# Designing a minibinder for PTS sugar transporter subunit IIA

The target is PTS sugar transporter subunit IIA from Spiroplasma.

Target sequence: MEKNQILKPEQIFLDIDESSQKETFIKIASVAKELNFINKEKKLIKAFYKREKESSTGFGDGFAIPHARNNDIKKPGIFFLRLKDGVEWDALDGNPVKIVIALIVPLDKASDTHLELLSKVAQRIIKPEVQKVLSTSKDKEKILKELMG

Starting binder: MKEKLVMLANSLRNVVVDYFLGWGNKEEFYKSLDYIAKKILEYKEEAKELYKEFIKLLKDAAKGKETAKDKKELEEKLKDVLKKADKEFEKILQ

All structures here are predicted, and every verdict on binding is computed from them rather than measured.

## V6I + S11H + N14F

Does V6I + S11H + N14F impair binding?

No, predicted binding improves greatly, and this variant becomes the current lead. On the binder's first helix, Phe14 trades asparagine's hydrogen bond to target Arg51 for wider contact, adding target Thr57, Ile65 and Leu118. Binder His11 reaches target Ala122 and hydrogen-bonds to Ser119, while binder Ile6 settles against target Asp93. Covering more nonpolar surface plausibly helps, though the three mutations share the credit.

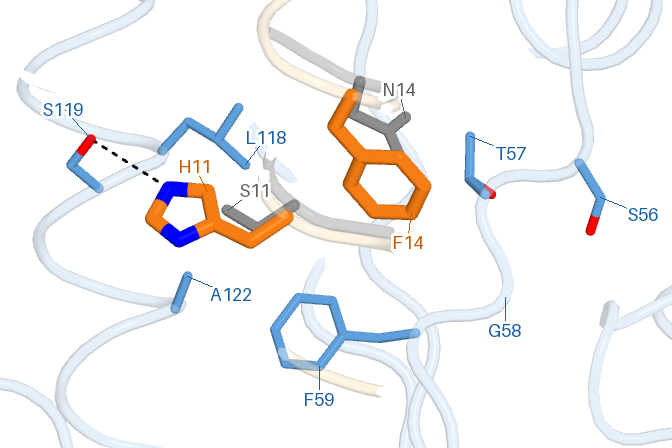
N14F and S11H near target Phe59, Leu118 and Ser119, with old side chains gray, new ones orange and target residues blue. Here and below, any dashes link polar atoms that lie close in one sampled model; only those that persist from model to model count as bonds in the text.

## N10S + L33I

Is N10S + L33I a gain or a loss?

Seemingly neither: the prediction is a wash, and the lead stays. Binder Ser10 keeps asparagine's hydrogen bond to the backbone of target Phe59, so the shorter polar side chain appears sufficient. Position 33, on the binder's second helix, has no lasting target contact either way.

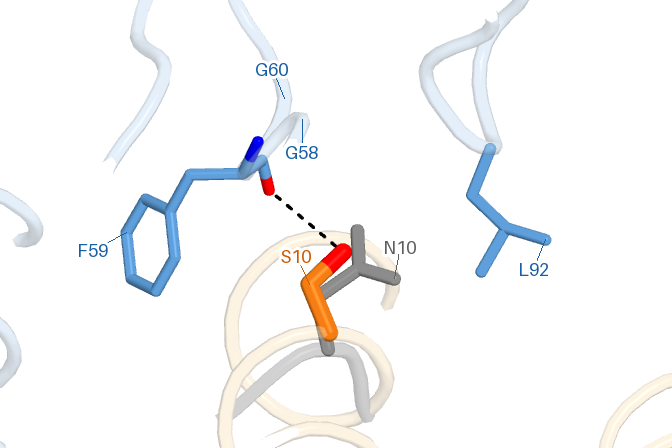
N10S beside target Gly58, Phe59, Gly60 and Leu92.

## M7F + F14Y

Does the binder bind better with M7F + F14Y?

No, it is predicted to bind worse, and both mutations are dropped. Binder Phe7 keeps methionine's neighbors and adds target Asp61, while binder Tyr14 gains a hydrogen bond to the backbone of target Thr57. However, binder Ile6 loses target Asp93, and binder Asp18 fits less closely against target His67. The extra bulk may shift the helix.

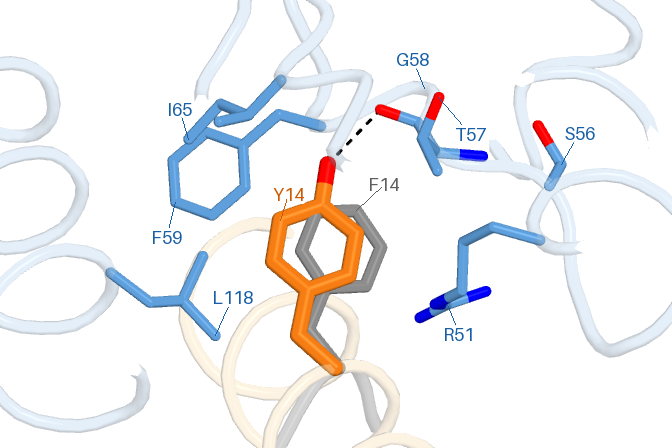
F14Y among target Thr57, Phe59, Ile65 and Leu118.

## D18Q + L21I + G24I + F29Y

Does D18Q + L21I + G24I + F29Y impair binding?

Yes, predicted binding is severely impaired, with no reliable placement on the target, so the lead stands. In the lead, binder Asp18 forms a salt bridge with target Arg51 and hydrogen bonds with His67 and His114. Neutral glutamine cannot supply that charge, and isoleucine may strain the binder loop where Gly24 hydrogen-bonds to target Asp112. Both are suspects, but neither is isolated.

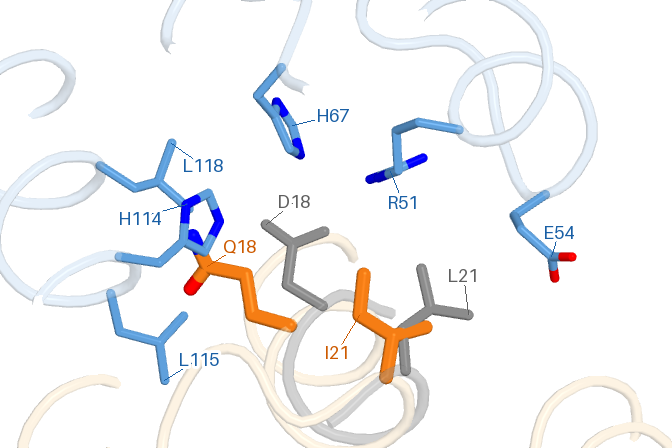
D18Q and L21I, laid onto the earlier design's pose, near target Arg51, Glu54, His67 and His114.

## H11Q + F29L + L78F

Would you call H11Q + F29L + L78F a gain or a loss?

A predicted loss, so it is set aside. Binder Gln11 still touches target Phe59 and Ala122 but lacks histidine's contact and hydrogen bond with Ser119. Binder positions 29 and 78 hardly meet the target, although changing them could disturb the fold.

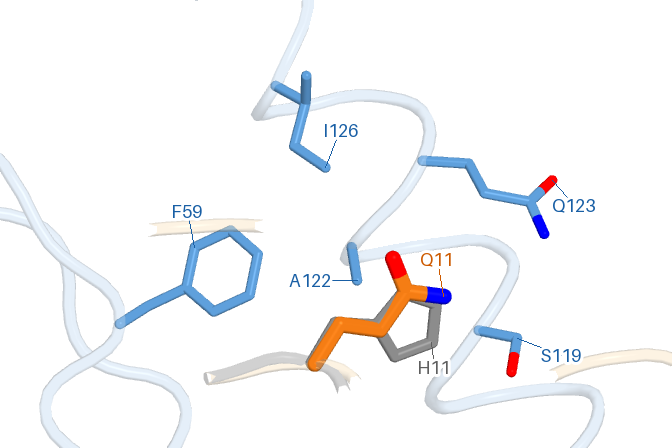
H11Q near target Phe59, Ser119 and Ala122.

## F14M + V15A

Does the binder bind better with F14M + V15A?

No, about the same in the model, and the lead is unchanged. Binder Met14 retains phenylalanine's contacts apart from target Ile65, suggesting that this site needs no aromatic ring. Binder position 15 only grazes target Leu115 and Leu118, before and after.

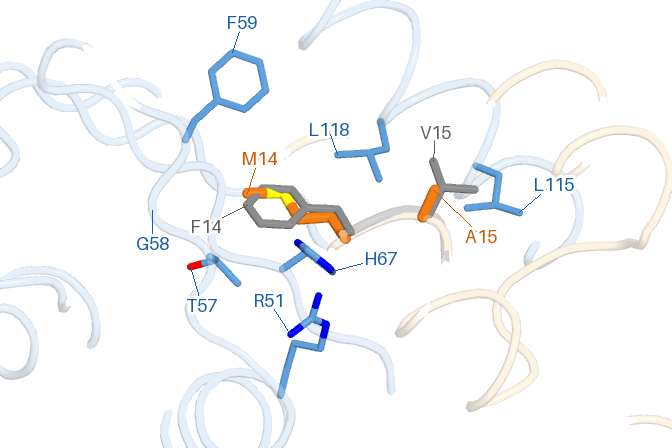
F14M and V15A near target Phe59, His67, Leu115 and Leu118.

## L8Y + L21F + N25Q + F29W

Does L8Y + L21F + N25Q + F29W impair binding?

Yes, heavily, according to the prediction, which finds no dependable binding arrangement. The variant is discarded. In the lead, binder Leu8 rests against target Ile126 and binder Leu21 against target Glu54. All four side chains grow, so crowding is possible, but no contacts are available to show it.

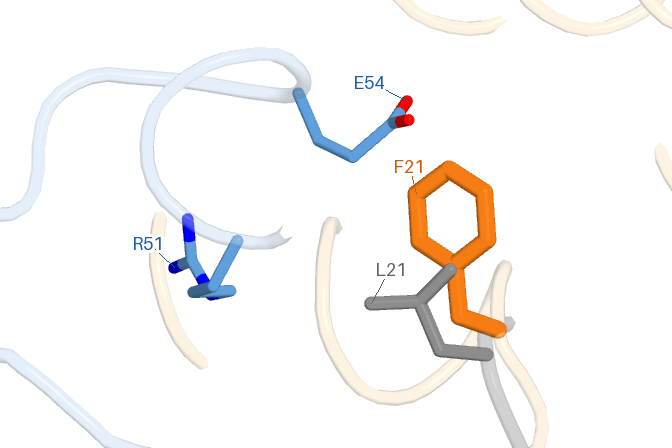
L21F near target Arg51 and Glu54.

## I6P + N10L + L21M + E28L

Is I6P + N10L + L21M + E28L a gain or a loss?

A large predicted loss, with no trustworthy complex, so the lead remains. Proline at position 6 probably disrupts the binder's first helix, and binder Leu10 has no side-chain group to hydrogen-bond with target Phe59. Removing binder Glu28's negative charge near target Asp112 and Glu116 might help, but any benefit is hidden.

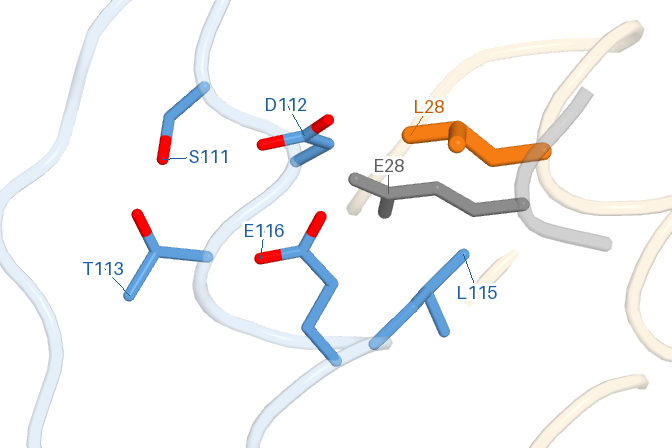
E28L near target Asp112, Leu115 and Glu116.

## N10S + L21K + N25P + K38D

Does the binder bind better with N10S + L21K + N25P + K38D?

Yes, it is predicted to bind better, and this becomes the current lead. Binder Lys21 keeps leucine's contact with target Glu54, adds a salt bridge to it, and makes a backbone hydrogen bond to target Arg69. Binder Pro25, in a loop, meets target Ser111, while binder Asp38 makes no stable contact. Since N10S appeared neutral earlier, the new charge pair is a likely, though unproven, explanation.

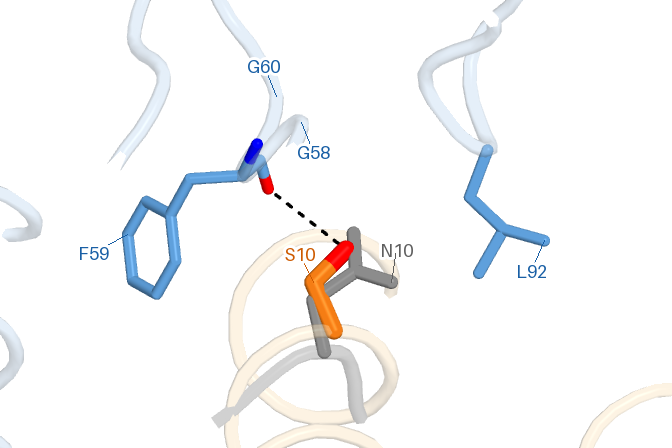
N10S next to target Phe59, Gly60 and Leu92.

## F14V + E45P

Does F14V + E45P impair binding?

No, predicted binding improves, and the variant takes over as the current lead. Binder Val14 keeps only target Phe59 and Leu118, and binder Ser10 loses its hydrogen bond. Meanwhile, binder Lys4 gains a hydrogen bond to the backbone of target Ile126, binder Met7 reaches target Ile125, and binder His11 regains target Phe59. The smaller side chain may let the helix reseat, or Pro45 may stiffen a binder loop that has no lasting target contact.

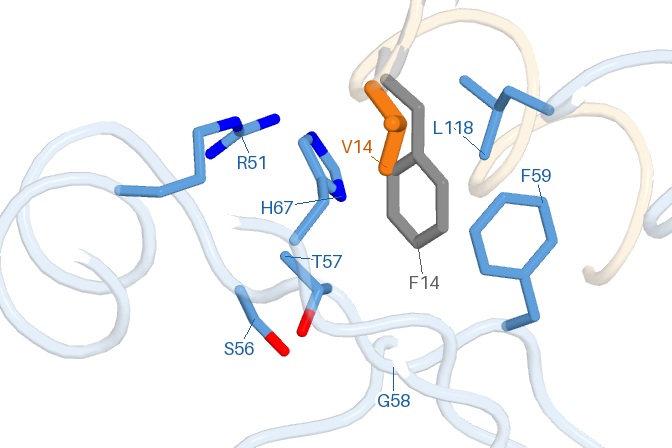
F14V near target Thr57, Phe59 and Leu118.

## I6T + H11R

Would you judge I6T + H11R a gain or a loss?

A loss in the model, so neither mutation is kept. Binder Thr6 still touches target Leu92 and Asp93, and binder Arg11 adds a hydrogen bond to target Ser119, which the lead's histidine no longer makes. Binder Val14 loses target Leu118, however, so weaker nonpolar packing may outweigh the new bond.

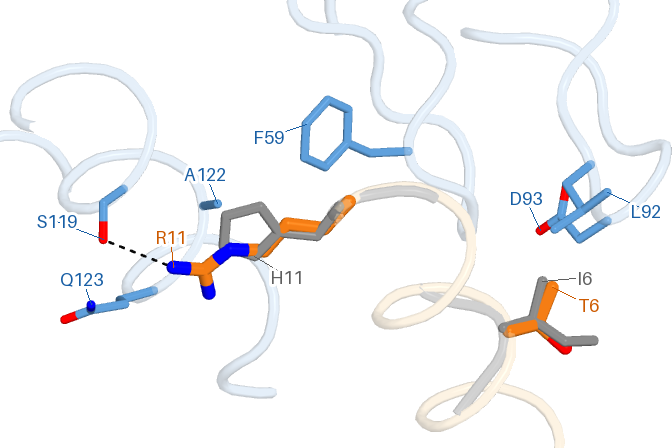
H11R and I6T near target Phe59, Leu92, Asp93 and Ser119.

## L8M + P25L

Does the binder bind better with L8M + P25L?

No, it is expected to bind worse, and the lead holds. Binder Met8 touches target Ile126 as leucine does, and binder position 25 only brushes target Asp112 and Leu115 with either residue. The contacts do not explain the decline, though losing proline could loosen the loop.

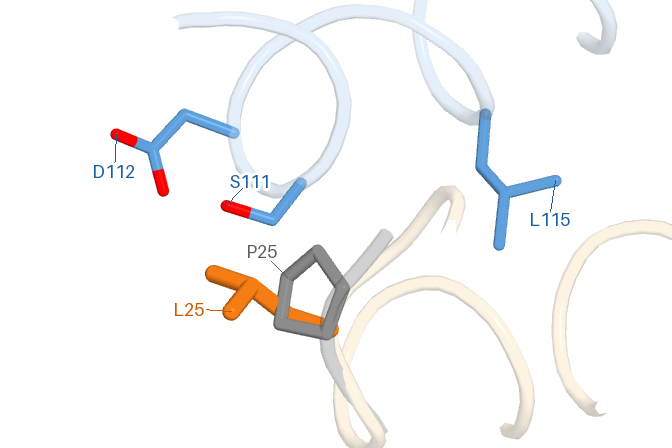
P25L near target Ser111, Asp112 and Leu115.

## V15M + V17E + K21H + E28Y

Does V15M + V17E + K21H + E28Y impair binding?

Yes, predicted binding falls sharply, and the variant is dropped. Binder Glu17 loses valine's contacts with target Arg51 and Glu54 and puts a negative charge beside the latter. Binder His21 reduces the salt bridge with that same glutamate to a hydrogen bond. This poorer charge match probably outweighs binder Met15's added contact with target Leu115 and Leu118 and binder Tyr28's hydrogen bond to target Glu116.

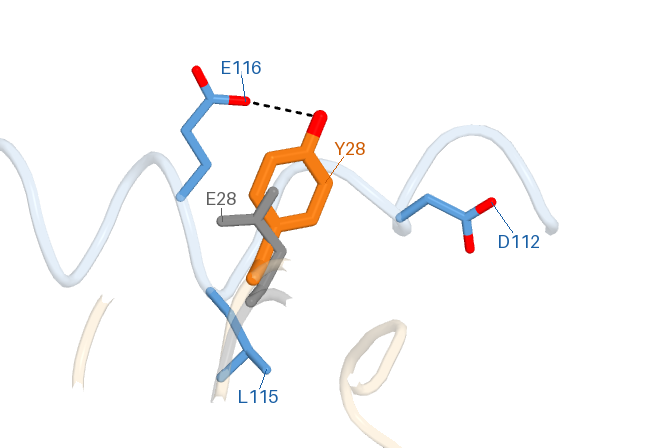
E28Y near target Asp112, Leu115 and Glu116.

## E3N + G24H + E28Y + Y43L

Is E3N + G24H + E28Y + Y43L a gain or a loss?

A computed loss, leaving the lead in place. Binder His24 leans on target Leu115, and binder Tyr28 removes a like-charge pairing with target Glu116 while reaching Asp112. Binder Asn3 stays peripheral, but binder Leu43 gives up tyrosine's faint contact with target Ile126, and binder Lys4 loses its hydrogen bond there. That loss, or replacing the loop glycine, may be responsible.

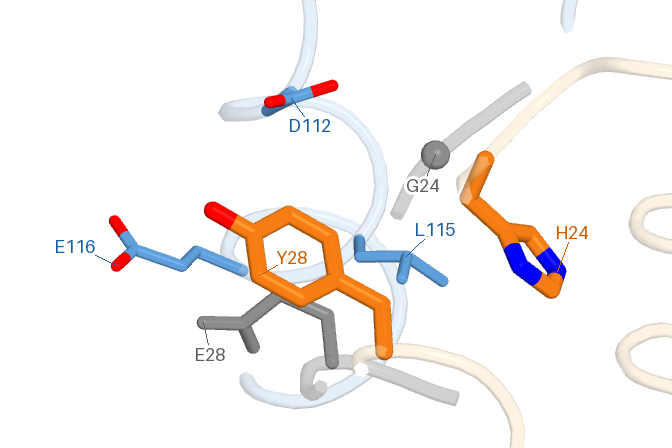
E28Y and G24H near target Asp112, Leu115 and Glu116.

## S10N + H11F + K21L

Does the binder bind better with S10N + H11F + K21L?

No, it is predicted to bind far worse, and the variant is rejected. Binder Asn10 restores the hydrogen bond to target Phe59, and binder Phe11 spreads onto target Ser119, Gln123 and Ile126. Yet binder Leu21 forfeits the salt bridge with target Glu54, and binder Lys4 parts from target Ile126, perhaps displaced by the new ring.

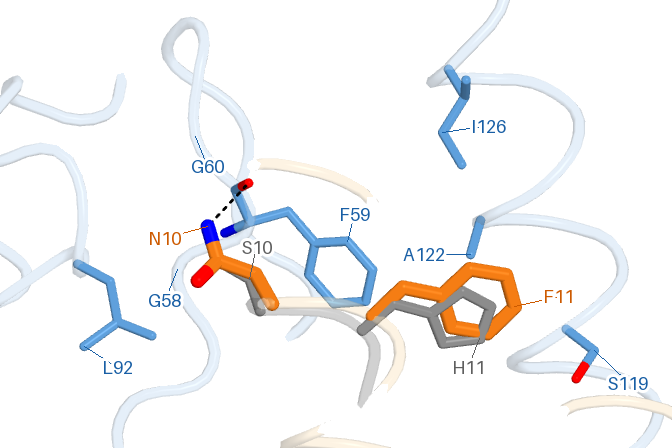
H11F and S10N near target Phe59, Leu92, Ser119 and Ile126.

## The resulting binder

The best design carries V6I + N10S + S11H + N14V + L21K + N25P + K38D + E45P. It has a confidently modelled interface and is predicted to bind far better than the starting binder.

Final sequence: MKEKLIMLASHLRVVVVDYFKGWGPKEEFYKSLDYIADKILEYKPEAKELYKEFIKLLKDAAKGKETAKDKKELEEKLKDVLKKADKEFEKILQ

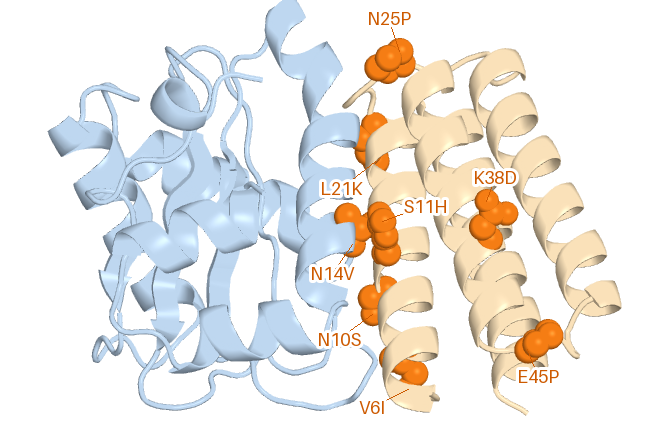
The final complex, with the target pale blue, the binder pale orange and side chains that differ from the start as orange spheres.

## What does this target want from a binder?

The predictions favor an interface carried by the binder's first helix and the following loop, although mutations always come in groups, so individual preferences are inferences.

Around target Phe59, they favor a nonpolar residue at binder position 14, where valine suffices, with histidine at 11 and a small polar residue at 10. The best design also uses Ile6 against target Leu92, and Lys4, Met7 and Leu8 around target Ile126.

Further along, they favor matched charges: binder Asp18 with target Arg51, and binder Lys21 with target Glu54. Binder Val17 supplies uncharged contact with both target residues, and binder Trp23 lies against target His67, Arg69 and His114.

The predictions argue against negative charge beside target Glu54, proline within the first helix, bulky replacements for binder Gly24, and enlarging several side chains at once. Extra contacts and hydrogen bonds often accompany worse predictions, so the fit of the whole helix appears to matter more than any local gain.